Antibody edits against a Parcubacteria DNA-binding protein

The surface this antibody Fv covers spans several strands and adjoining loops of a DNA-binding protein from the Parcubacteria group. It includes an aromatic patch, an arginine, a loop bearing two lysines, and a stretch near the N-terminus.

Target sequence: MAEINNVAAVLATKTVKGGGRTYFFDLRESKKGNKYVQVTESRRGQDGQNIRNTLFLFPDHAQEFQSALNEIIEQV

Starting design: VH: QVQLVQSGAEVKKPGASVKVSCKASGYTFTKYGIVWVRQAPGQGLEWMGDLDIKKGVAFYSENFKGRVTMTRDTSTSTVYMELSSLRSEDTAVYYCAREDIYLGYFDHWGQGTLVTVSS VL: DIQMTQSPSSLSASVGDRVTITCQASQDIDSYLSWYQQKPGKAPKLLIYYTDNLADGVPSRFSGSGSGQDYTLTISSLQPEDFATYYCLQGYSKLSTFGQGTKLEIK

Predicted complex (target, then binder):
């Protein structure tokens, strides 16, 4: 049997709801112990199915992404 | 351009060992893992194990039970897979591949190394 | 170990057909599933990673879907160069495992 505790994991989730969409901000840990952020947009499609779009924010660029997003949001 | 170049074909007798090399280029070697996958003639892909290059830590399929060792030399950007106590059923093409350390997929593959075990 | 079972083991299809290949894991793998294409005498080639992300240079007729234990590779309009063997791989566990493969042949 494989080592069950040596798998990828979701360490934390923050959820934002609005306008018929739900955004999940997951702190994930790879099976190798490397952390990254996954952002998932979830909405209900025409047939009642969940439609998801996913972004990955890896350590190499996550903070730069955050800064860019903050700058653009200030103009909303 | 990412490249993984493997050592040439080997012919071995039962009971011997083989050591296959995989030289990486075109990327930061320590930011990825290297996986070894083999394929016996007419058969599917078999995961053998992988090596975290930065940490130097390997995980092996239990099907090989201590017969496989994976190592790296960061100064030459080269990974080695050694398989001991060879049997005829170890005849296969052996591939190395680059492993994404976050999502666990294999995005670039070496050309393969045929290892033939015969008496 | 997490077992990966592909269906079908082989199938015949014509150019232009829509083709669906499935992969079932013995436990939830939380979308850490990738698909590979292999032609005879060649190394495998990554098609899709993390369930539905198309690898660079892969034609848009390839798509992936699924969650939990059940995953699907779809080719929307089969081309002559798509006749190959297809493999799924779970990257959820430290001990990764391939499916047994699906051979796609010309009808």
């Amino acid at each position: 049997m494989a080592e069950i505790n040596n798998v990828a994991a979701v360490l934390a989730t923050k959820t934002v709801k609005g306008g018929g969409r739900t955004y999940f901000f997951d702190l994930r840990e790879s099976k190798k112990g490397n952390k990254y952020v996954q952002v998932t947009e979830s909405r209900r499609g025409q047939d009642g199915q969940n439609i998801r779009n996913t972004l990955f924010l890896f350590p190499d660029h996550a903070q730069e992404f955050q800064s860019a997003l903050n700058e653009i949001i200030e103009q909303v | 351009q990412v490249q993984l170049v493997q050592s040439g074909a080997e012919v071995k007798k039962p009971g011997a060992s083989v050591k296959v090399s995989c030289k990486a280029s075109g990327y930061t070697f320590t930011k990825y893992g290297i996986v070894w996958v083999r394929q016996a003639p007419g058969q599917g892909l078999e995961w053998m194990g992988d090596l975290d290059i930065k940490k130097g830590v390997a995980f092996y399929s239990e099907n090989f039970k201590g017969r496989v060792t994976m190592t790296r030399d960061t100064s030459t950007s080269t990974v080695y897979m050694e398989l001991s106590s060879l049997r005829s059923e170890d005849t296969a093409v052996y591939y190395c591949a680059r492993e994404d350390i976050y999502l666990g997929y294999f995005d670039h593959w070496g050309q393969g190394t045929l290892v033939t075990v015969s008496s | 170990d997490i077992q990966m079972t592909q269906s079908p083991s082989s199938l015949s299809a014509s150019v232009g057909d829509r083709v669906t290949i499935t992969c079932q894991a013995s436990q939830d793998i939380d979308s850490y599933l990738s698909w590979y294409q292999q032609k005879p005498g060649k190394a495998p080639k990554l098609l899709i990673y993390y369930t539905d992300n198309l690898a660079d240079g892969v034609p848009s007729r390839f798509s992936g879907s699924g969650s939990g234990q059940d995953y699907t590779l779809t080719i929307s309009s089969l081309q002559p160069e798509d006749f190959a063997t297809y493999y799924c791989l779970q990257g959820y566990s430290k001990l990764s495992t391939f499916g047994q493969g699906t051979k796609l042949e010309i009808k």

All structures and binding effects here are computed estimates that only experiments could confirm. Binder residues are marked HC (heavy chain) or LC (light chain) and numbered sequentially along each chain, not by an antibody scheme. Each variant is made from, and compared with, the best so far, called the working design.

1. Does LC Gly91Glu improve binding over the starting design? No, predicted binding is on a par. Glycine only grazes target Lys31, and glutamate does the same, forming no salt bridge despite its opposite charge. LC Lys94 gains a hydrogen bond to the target Asn5 backbone, but the edit is not kept.

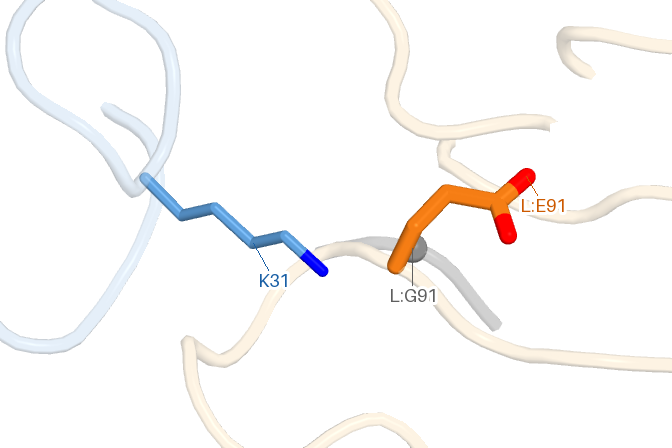
LC Gly91Glu beside target Lys31, with the old side chain gray, the new one orange and the target blue. Only one of the repeated predictions is pictured each time, with dashes for its possible hydrogen bonds; a bond that most other predictions lack is treated as absent in the text.

2. Is HC Ile101Val with HC Tyr102Met favourable or unfavourable for binding? Strongly unfavourable, by prediction. HC Tyr102 lies against target Asn34, Tyr36, Phe58 and Pro59, while HC Ile101 touches Asn34 and hydrogen-bonds to Ser30 through its backbone. The variant cannot be placed reliably. Losing the broad aromatic ring is a plausible cause, though the edits are not separated.

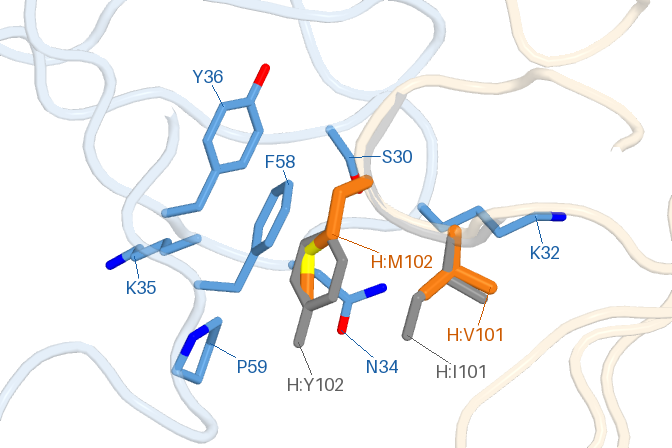
HC Tyr102Met and HC Ile101Val with target Asn34, Tyr36, Phe58 and Pro59.

3. How does HC Gly104Tyr affect recognition of the target? Predicted recognition suffers. Glycine has no stable contact, whereas tyrosine hydrogen-bonds to target Ser30 and Asn34 and presses against Ser30, Lys31 and Lys32. However, HC Glu99 loses its salt bridges to both lysines, and LC Tyr50 its hydrogen bond to target Arg28. The added contacts apparently cannot repay those losses.

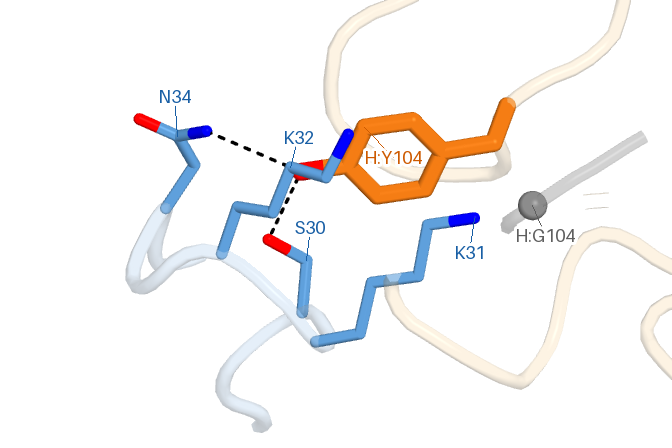
HC Gly104Tyr with target Ser30, Lys31, Lys32 and Asn34.

4. Would a variant with LC Asp30Tyr, LC Gly91Glu and LC Tyr92Leu bind more weakly or more strongly? More weakly, the prediction says. LC Tyr30 gives up the salt bridge to target Arg28. LC Leu92 keeps the backbone bond to target Ala8 and packing against Val7, but no longer packs against Ala8. Since LC Gly91Glu looks neutral alone, these losses are the likelier causes.

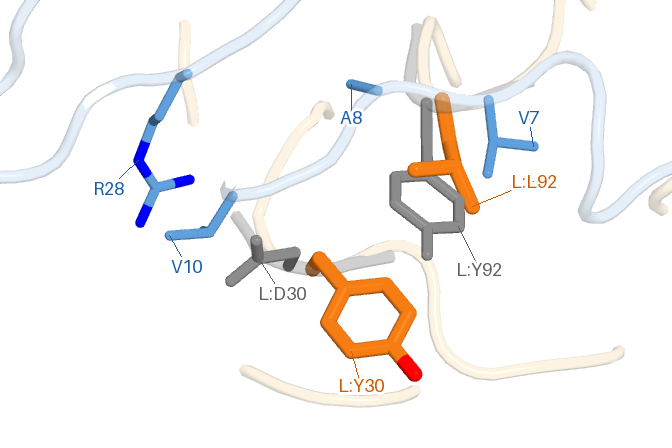
LC Tyr92Leu and LC Asp30Tyr with target Val7, Ala8, Val10 and Arg28.

5. Could HC Asp50Arg with LC Lys94Pro boost binding? No, predicted binding falls sharply, and no dependable pose emerges. Arginine puts a positive charge where HC Asp50 pairs with target Lys32. Proline, lacking an amide hydrogen, may disturb the backbone bond between LC Lys94 and target Asn6. Either could be responsible.

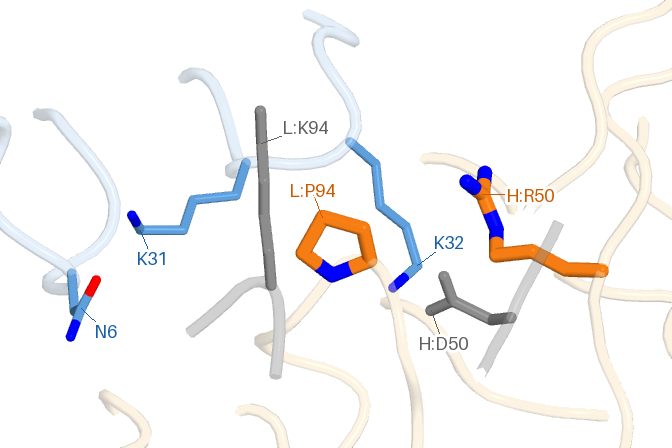
LC Lys94Pro and HC Asp50Arg with target Asn6, Lys31 and Lys32.

6. Do LC Tyr32Leu, LC Gly91Arg and LC Ser96Arg together improve on the working design? No, computed binding declines steeply, leaving the new contacts uncertain. Beforehand, LC Tyr32 touches target Ala8 and hydrogen-bonds to Tyr36, while LC Ser96 hydrogen-bonds to target Lys31. Two arginines near that lysine may bring both crowding and repulsion.

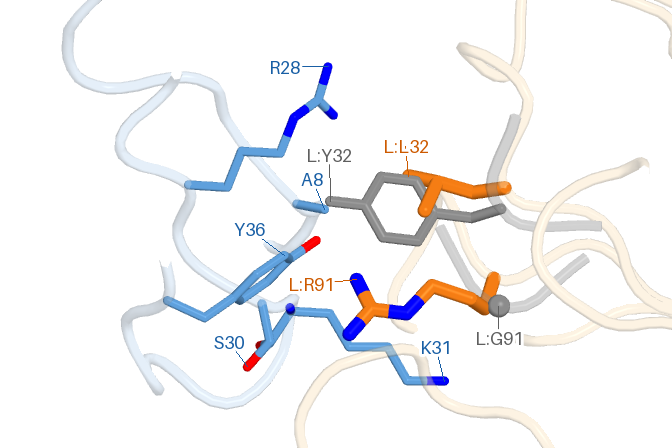
LC Tyr32Leu and LC Gly91Arg, laid onto the earlier design's pose, with target Ala8, Lys31 and Tyr36.

7. Is the combination of HC Lys31Tyr, LC Tyr32Leu and LC Tyr92Trp favourable or unfavourable? It is predicted to be unfavourable. The HC edit removes a salt bridge to target Asp60. LC Leu32 loses the hydrogen bond to target Tyr36 and scarcely reaches Ala8. LC Trp92 preserves the old contacts and adds a hydrogen bond to the target Ala8 backbone, seemingly too little to compensate.

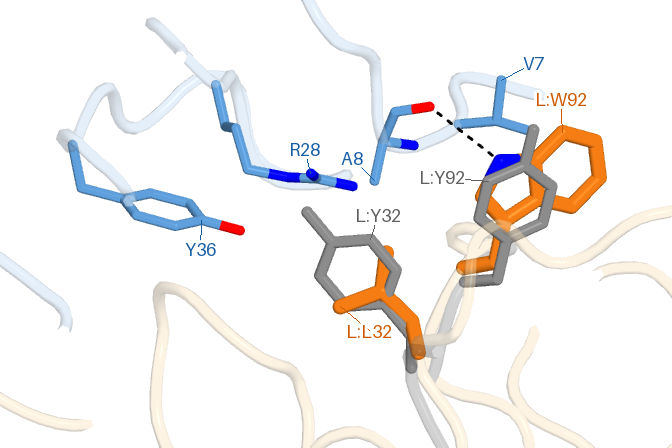
LC Tyr92Trp and LC Tyr32Leu with target Val7, Ala8 and Tyr36.

8. What do HC Ile101Leu and LC Ser93Tyr do to recognition? Modelled recognition suffers. HC Leu101 keeps its backbone bond to target Ser30 but stops packing against Asn34. LC Tyr93 reaches target Ile4 and Asn5, while its neighbours lose hydrogen bonds to target Ala8 and Asn6. The bulky ring may be shifting its loop.

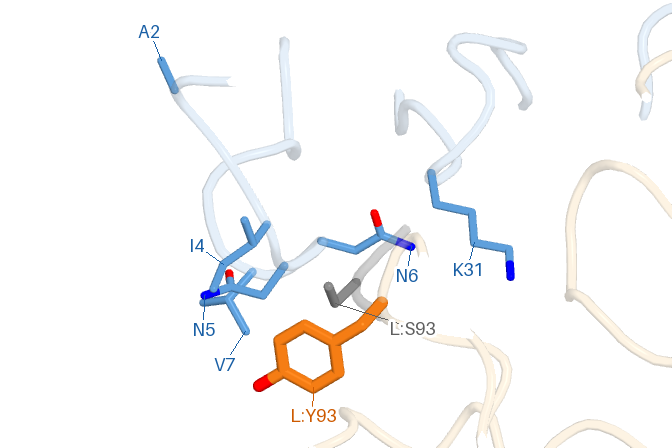
LC Ser93Tyr with target Ile4, Asn5, Asn6 and Lys31.

9. Would HC Tyr102His with LC Ser93Gln bind more weakly or more strongly? Much more weakly, by prediction, with no trustworthy pose. Histidine is smaller and more polar than tyrosine and may cover target Tyr36, Phe58 and Pro59 poorly. An effect of replacing LC Ser93, whose backbone bonds to target Lys31, cannot be excluded.

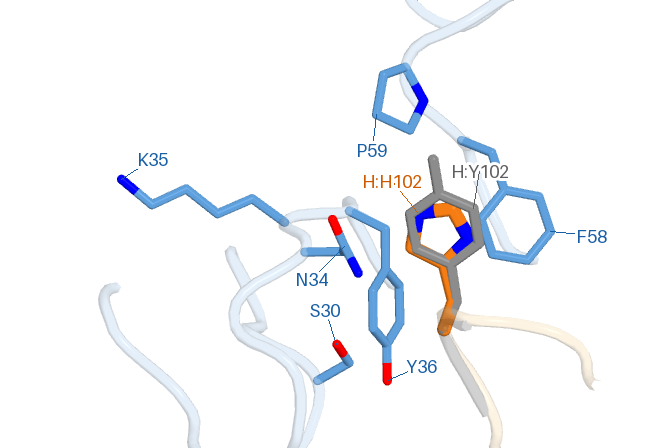
HC Tyr102His with target Asn34, Tyr36, Phe58 and Pro59.

10. Could LC Tyr50Phe boost binding? Yes, it is predicted to, and it enters the working design. Removing the hydroxyl ends hydrogen bonds to target Arg28 and Gln38, and packing against Gln38 goes too, but the ring stays against Phe56. Elsewhere, HC Ile101 gains contact with target Lys32 and LC Lys94 loses a hydrogen bond to target Asn6. The contacts do not readily explain the gain; perhaps the hydroxyl's bonds fail to repay its removal from water.

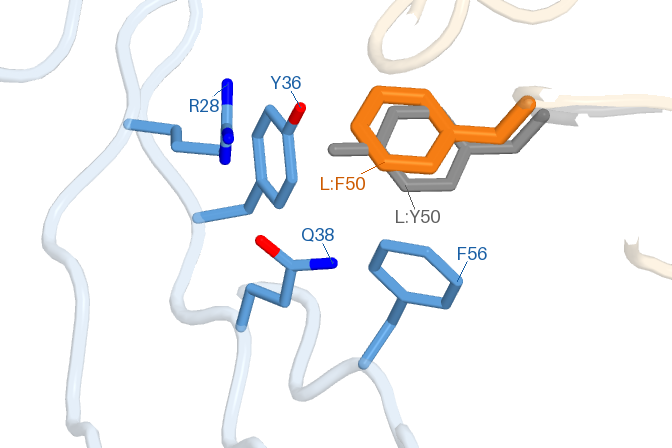
LC Tyr50Phe with target Arg28, Tyr36, Gln38 and Phe56.

11. Do LC Ser93Ala and LC Lys94Leu improve on the new working design? Yes, predicted binding improves, and both are kept. Their backbone bonds to target Lys31 and Asn6 survive. LC Leu94 still rests against Asn6 and touches target Lys32 in place of Lys31. Removing a positive charge beside these lysines may help, though neither edit is tested alone.

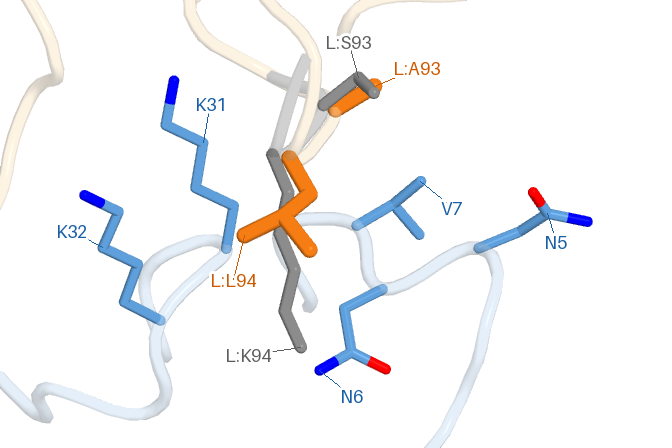
LC Lys94Leu and LC Ser93Ala with target Asn6, Val7, Lys31 and Lys32.

12. Is LC Gly91Lys favourable or unfavourable for binding? Strongly unfavourable in the prediction, which yields no reliable pose. The glycine sits at the edge of target Lys31. Because glutamate is tolerated here in variant 1, charge repulsion seems a better explanation than size alone.

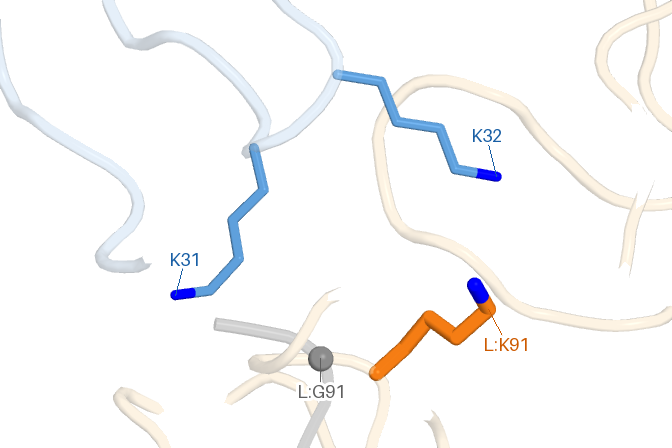
LC Gly91Lys with target Lys31 and Lys32.

13. How does LC Asp30Trp affect recognition? Predicted recognition suffers greatly. The salt bridge to target Arg28 gives way to a glancing touch, and HC Leu103 loses contact with target Phe58. Together with variant 4, this suggests that an aromatic ring cannot replace the acid here.

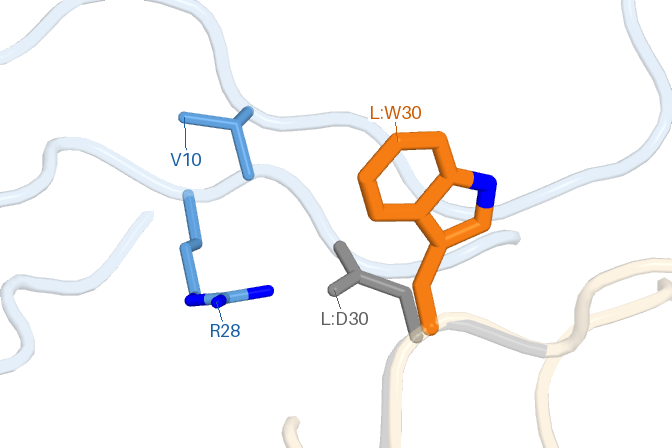
LC Asp30Trp with target Val10 and Arg28.

14. Would LC Phe50Gln with LC Leu94Asp bind more weakly or more strongly? Far more weakly, as computed. LC Gln50 still meets target Phe56, though without an aromatic face. LC Asp94 loses the backbone bond to target Asn6 and the packing against Asn6 and Lys32, touching Ile4 instead. The blame cannot be divided, but this acid finds no lysine partner.

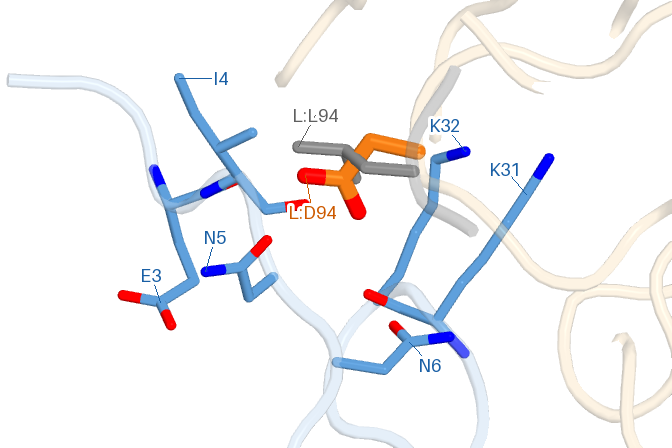
LC Leu94Asp with target Ile4, Asn6, Lys31 and Lys32.

15. Could HC Gly33Asp, LC Gly91Ser and LC Leu95Pro boost binding? Yes, predicted binding rises, and all three are carried forward. HC Asp33 forms a salt bridge to target Lys32 where glycine has no lasting contact. LC Ser91 still only brushes target Lys31, and LC Pro95, like the leucine, makes no steady contact. Nearby, HC Phe59 meets target Asn6, and LC Ala93 trades its bond to target Lys31 for packing against Val7. The salt bridge is an appealing explanation, but a change in loop shape may also contribute.

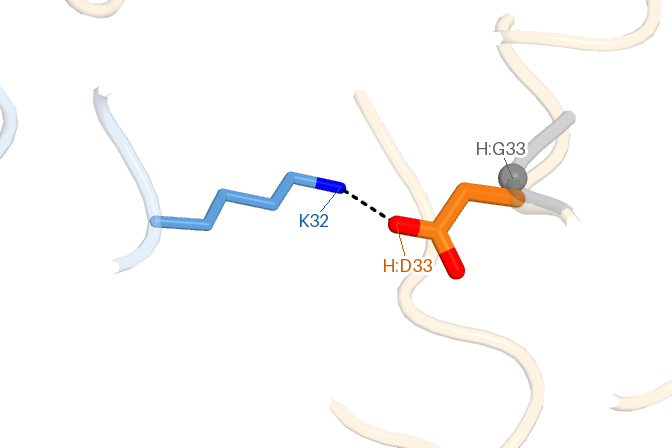
HC Gly33Asp with target Lys32.

16. Does LC Ala93Met improve on this working design? No, computed binding is level, so alanine stays. Both side chains lie against target Val7, and the longer one finds no additional partner.

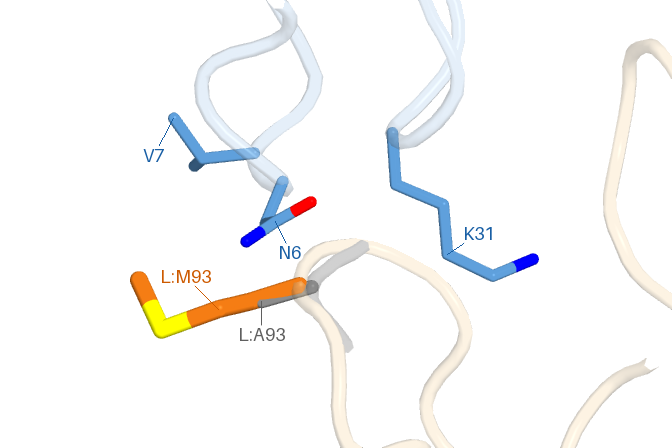
LC Ala93Met with target Asn6, Val7 and Lys31.

17. Is HC Ile101Leu alone favourable or unfavourable? Neither; it is predicted to be neutral and is not kept. Both residues hydrogen-bond to target Ser30 and Asn34 through the backbone, which the swap preserves. This points toward LC Ser93Tyr as the trouble in variant 8, although the surrounding design differs.

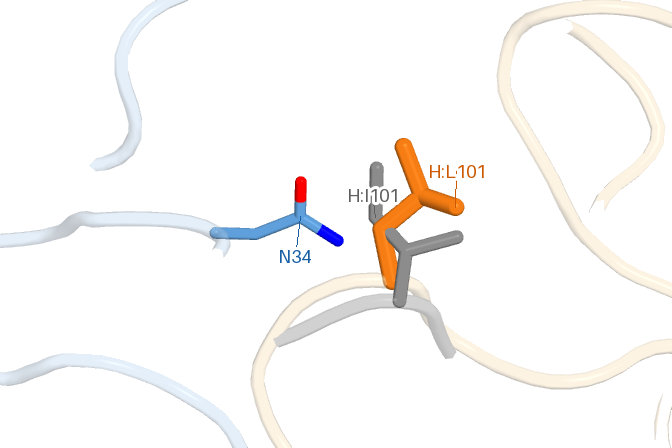
HC Ile101Leu with target Asn34.

The best design overall is variant 15, which is predicted to bind far better than the start and has a confidently modelled interface. It carries HC Gly33Asp and the LC edits Tyr50Phe, Gly91Ser, Ser93Ala, Lys94Leu and Leu95Pro.

Final design: VH: QVQLVQSGAEVKKPGASVKVSCKASGYTFTKYDIVWVRQAPGQGLEWMGDLDIKKGVAFYSENFKGRVTMTRDTSTSTVYMELSSLRSEDTAVYYCAREDIYLGYFDHWGQGTLVTVSS VL: DIQMTQSPSSLSASVGDRVTITCQASQDIDSYLSWYQQKPGKAPKLLIYFTDNLADGVPSRFSGSGSGQDYTLTISSLQPEDFATYYCLQSYALPSTFGQGTKLEIK

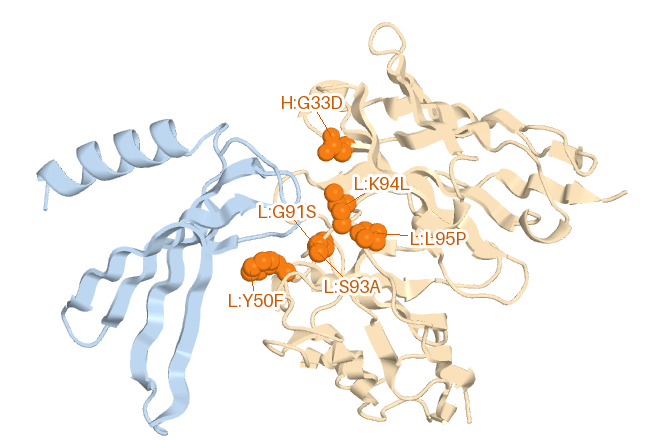
The final complex, with the target pale blue, the binder pale orange and side chains that differ from the start as orange spheres.

Against this target, the predictions favour well-placed charge partners: HC Asp33, HC Asp50 and HC Glu99 around the target's Lys31 and Lys32 loop, LC Asp30 at target Arg28, and HC Lys31 at target Asp60. They favour aromatic or hydrophobic cover for target Tyr36, Phe56 and Phe58, supplied by HC Tyr102, HC Leu103 and LC Phe50, with LC Tyr32 adding a hydrogen bond. Along target Asn6 to Ala8, they favour keeping the backbone bonds and packing of LC Tyr92 and LC Leu94. Several of these preferences rest on combined edits and are therefore less certain.

There is room for leucine at HC 101, glutamate at LC 91 and methionine at LC 93. The predictions argue against positive charge near the target's lysine pair, an aromatic in place of LC Asp30, tyrosine at HC 104 and, more tentatively, tyrosine at LC 93 or loss of HC Tyr102.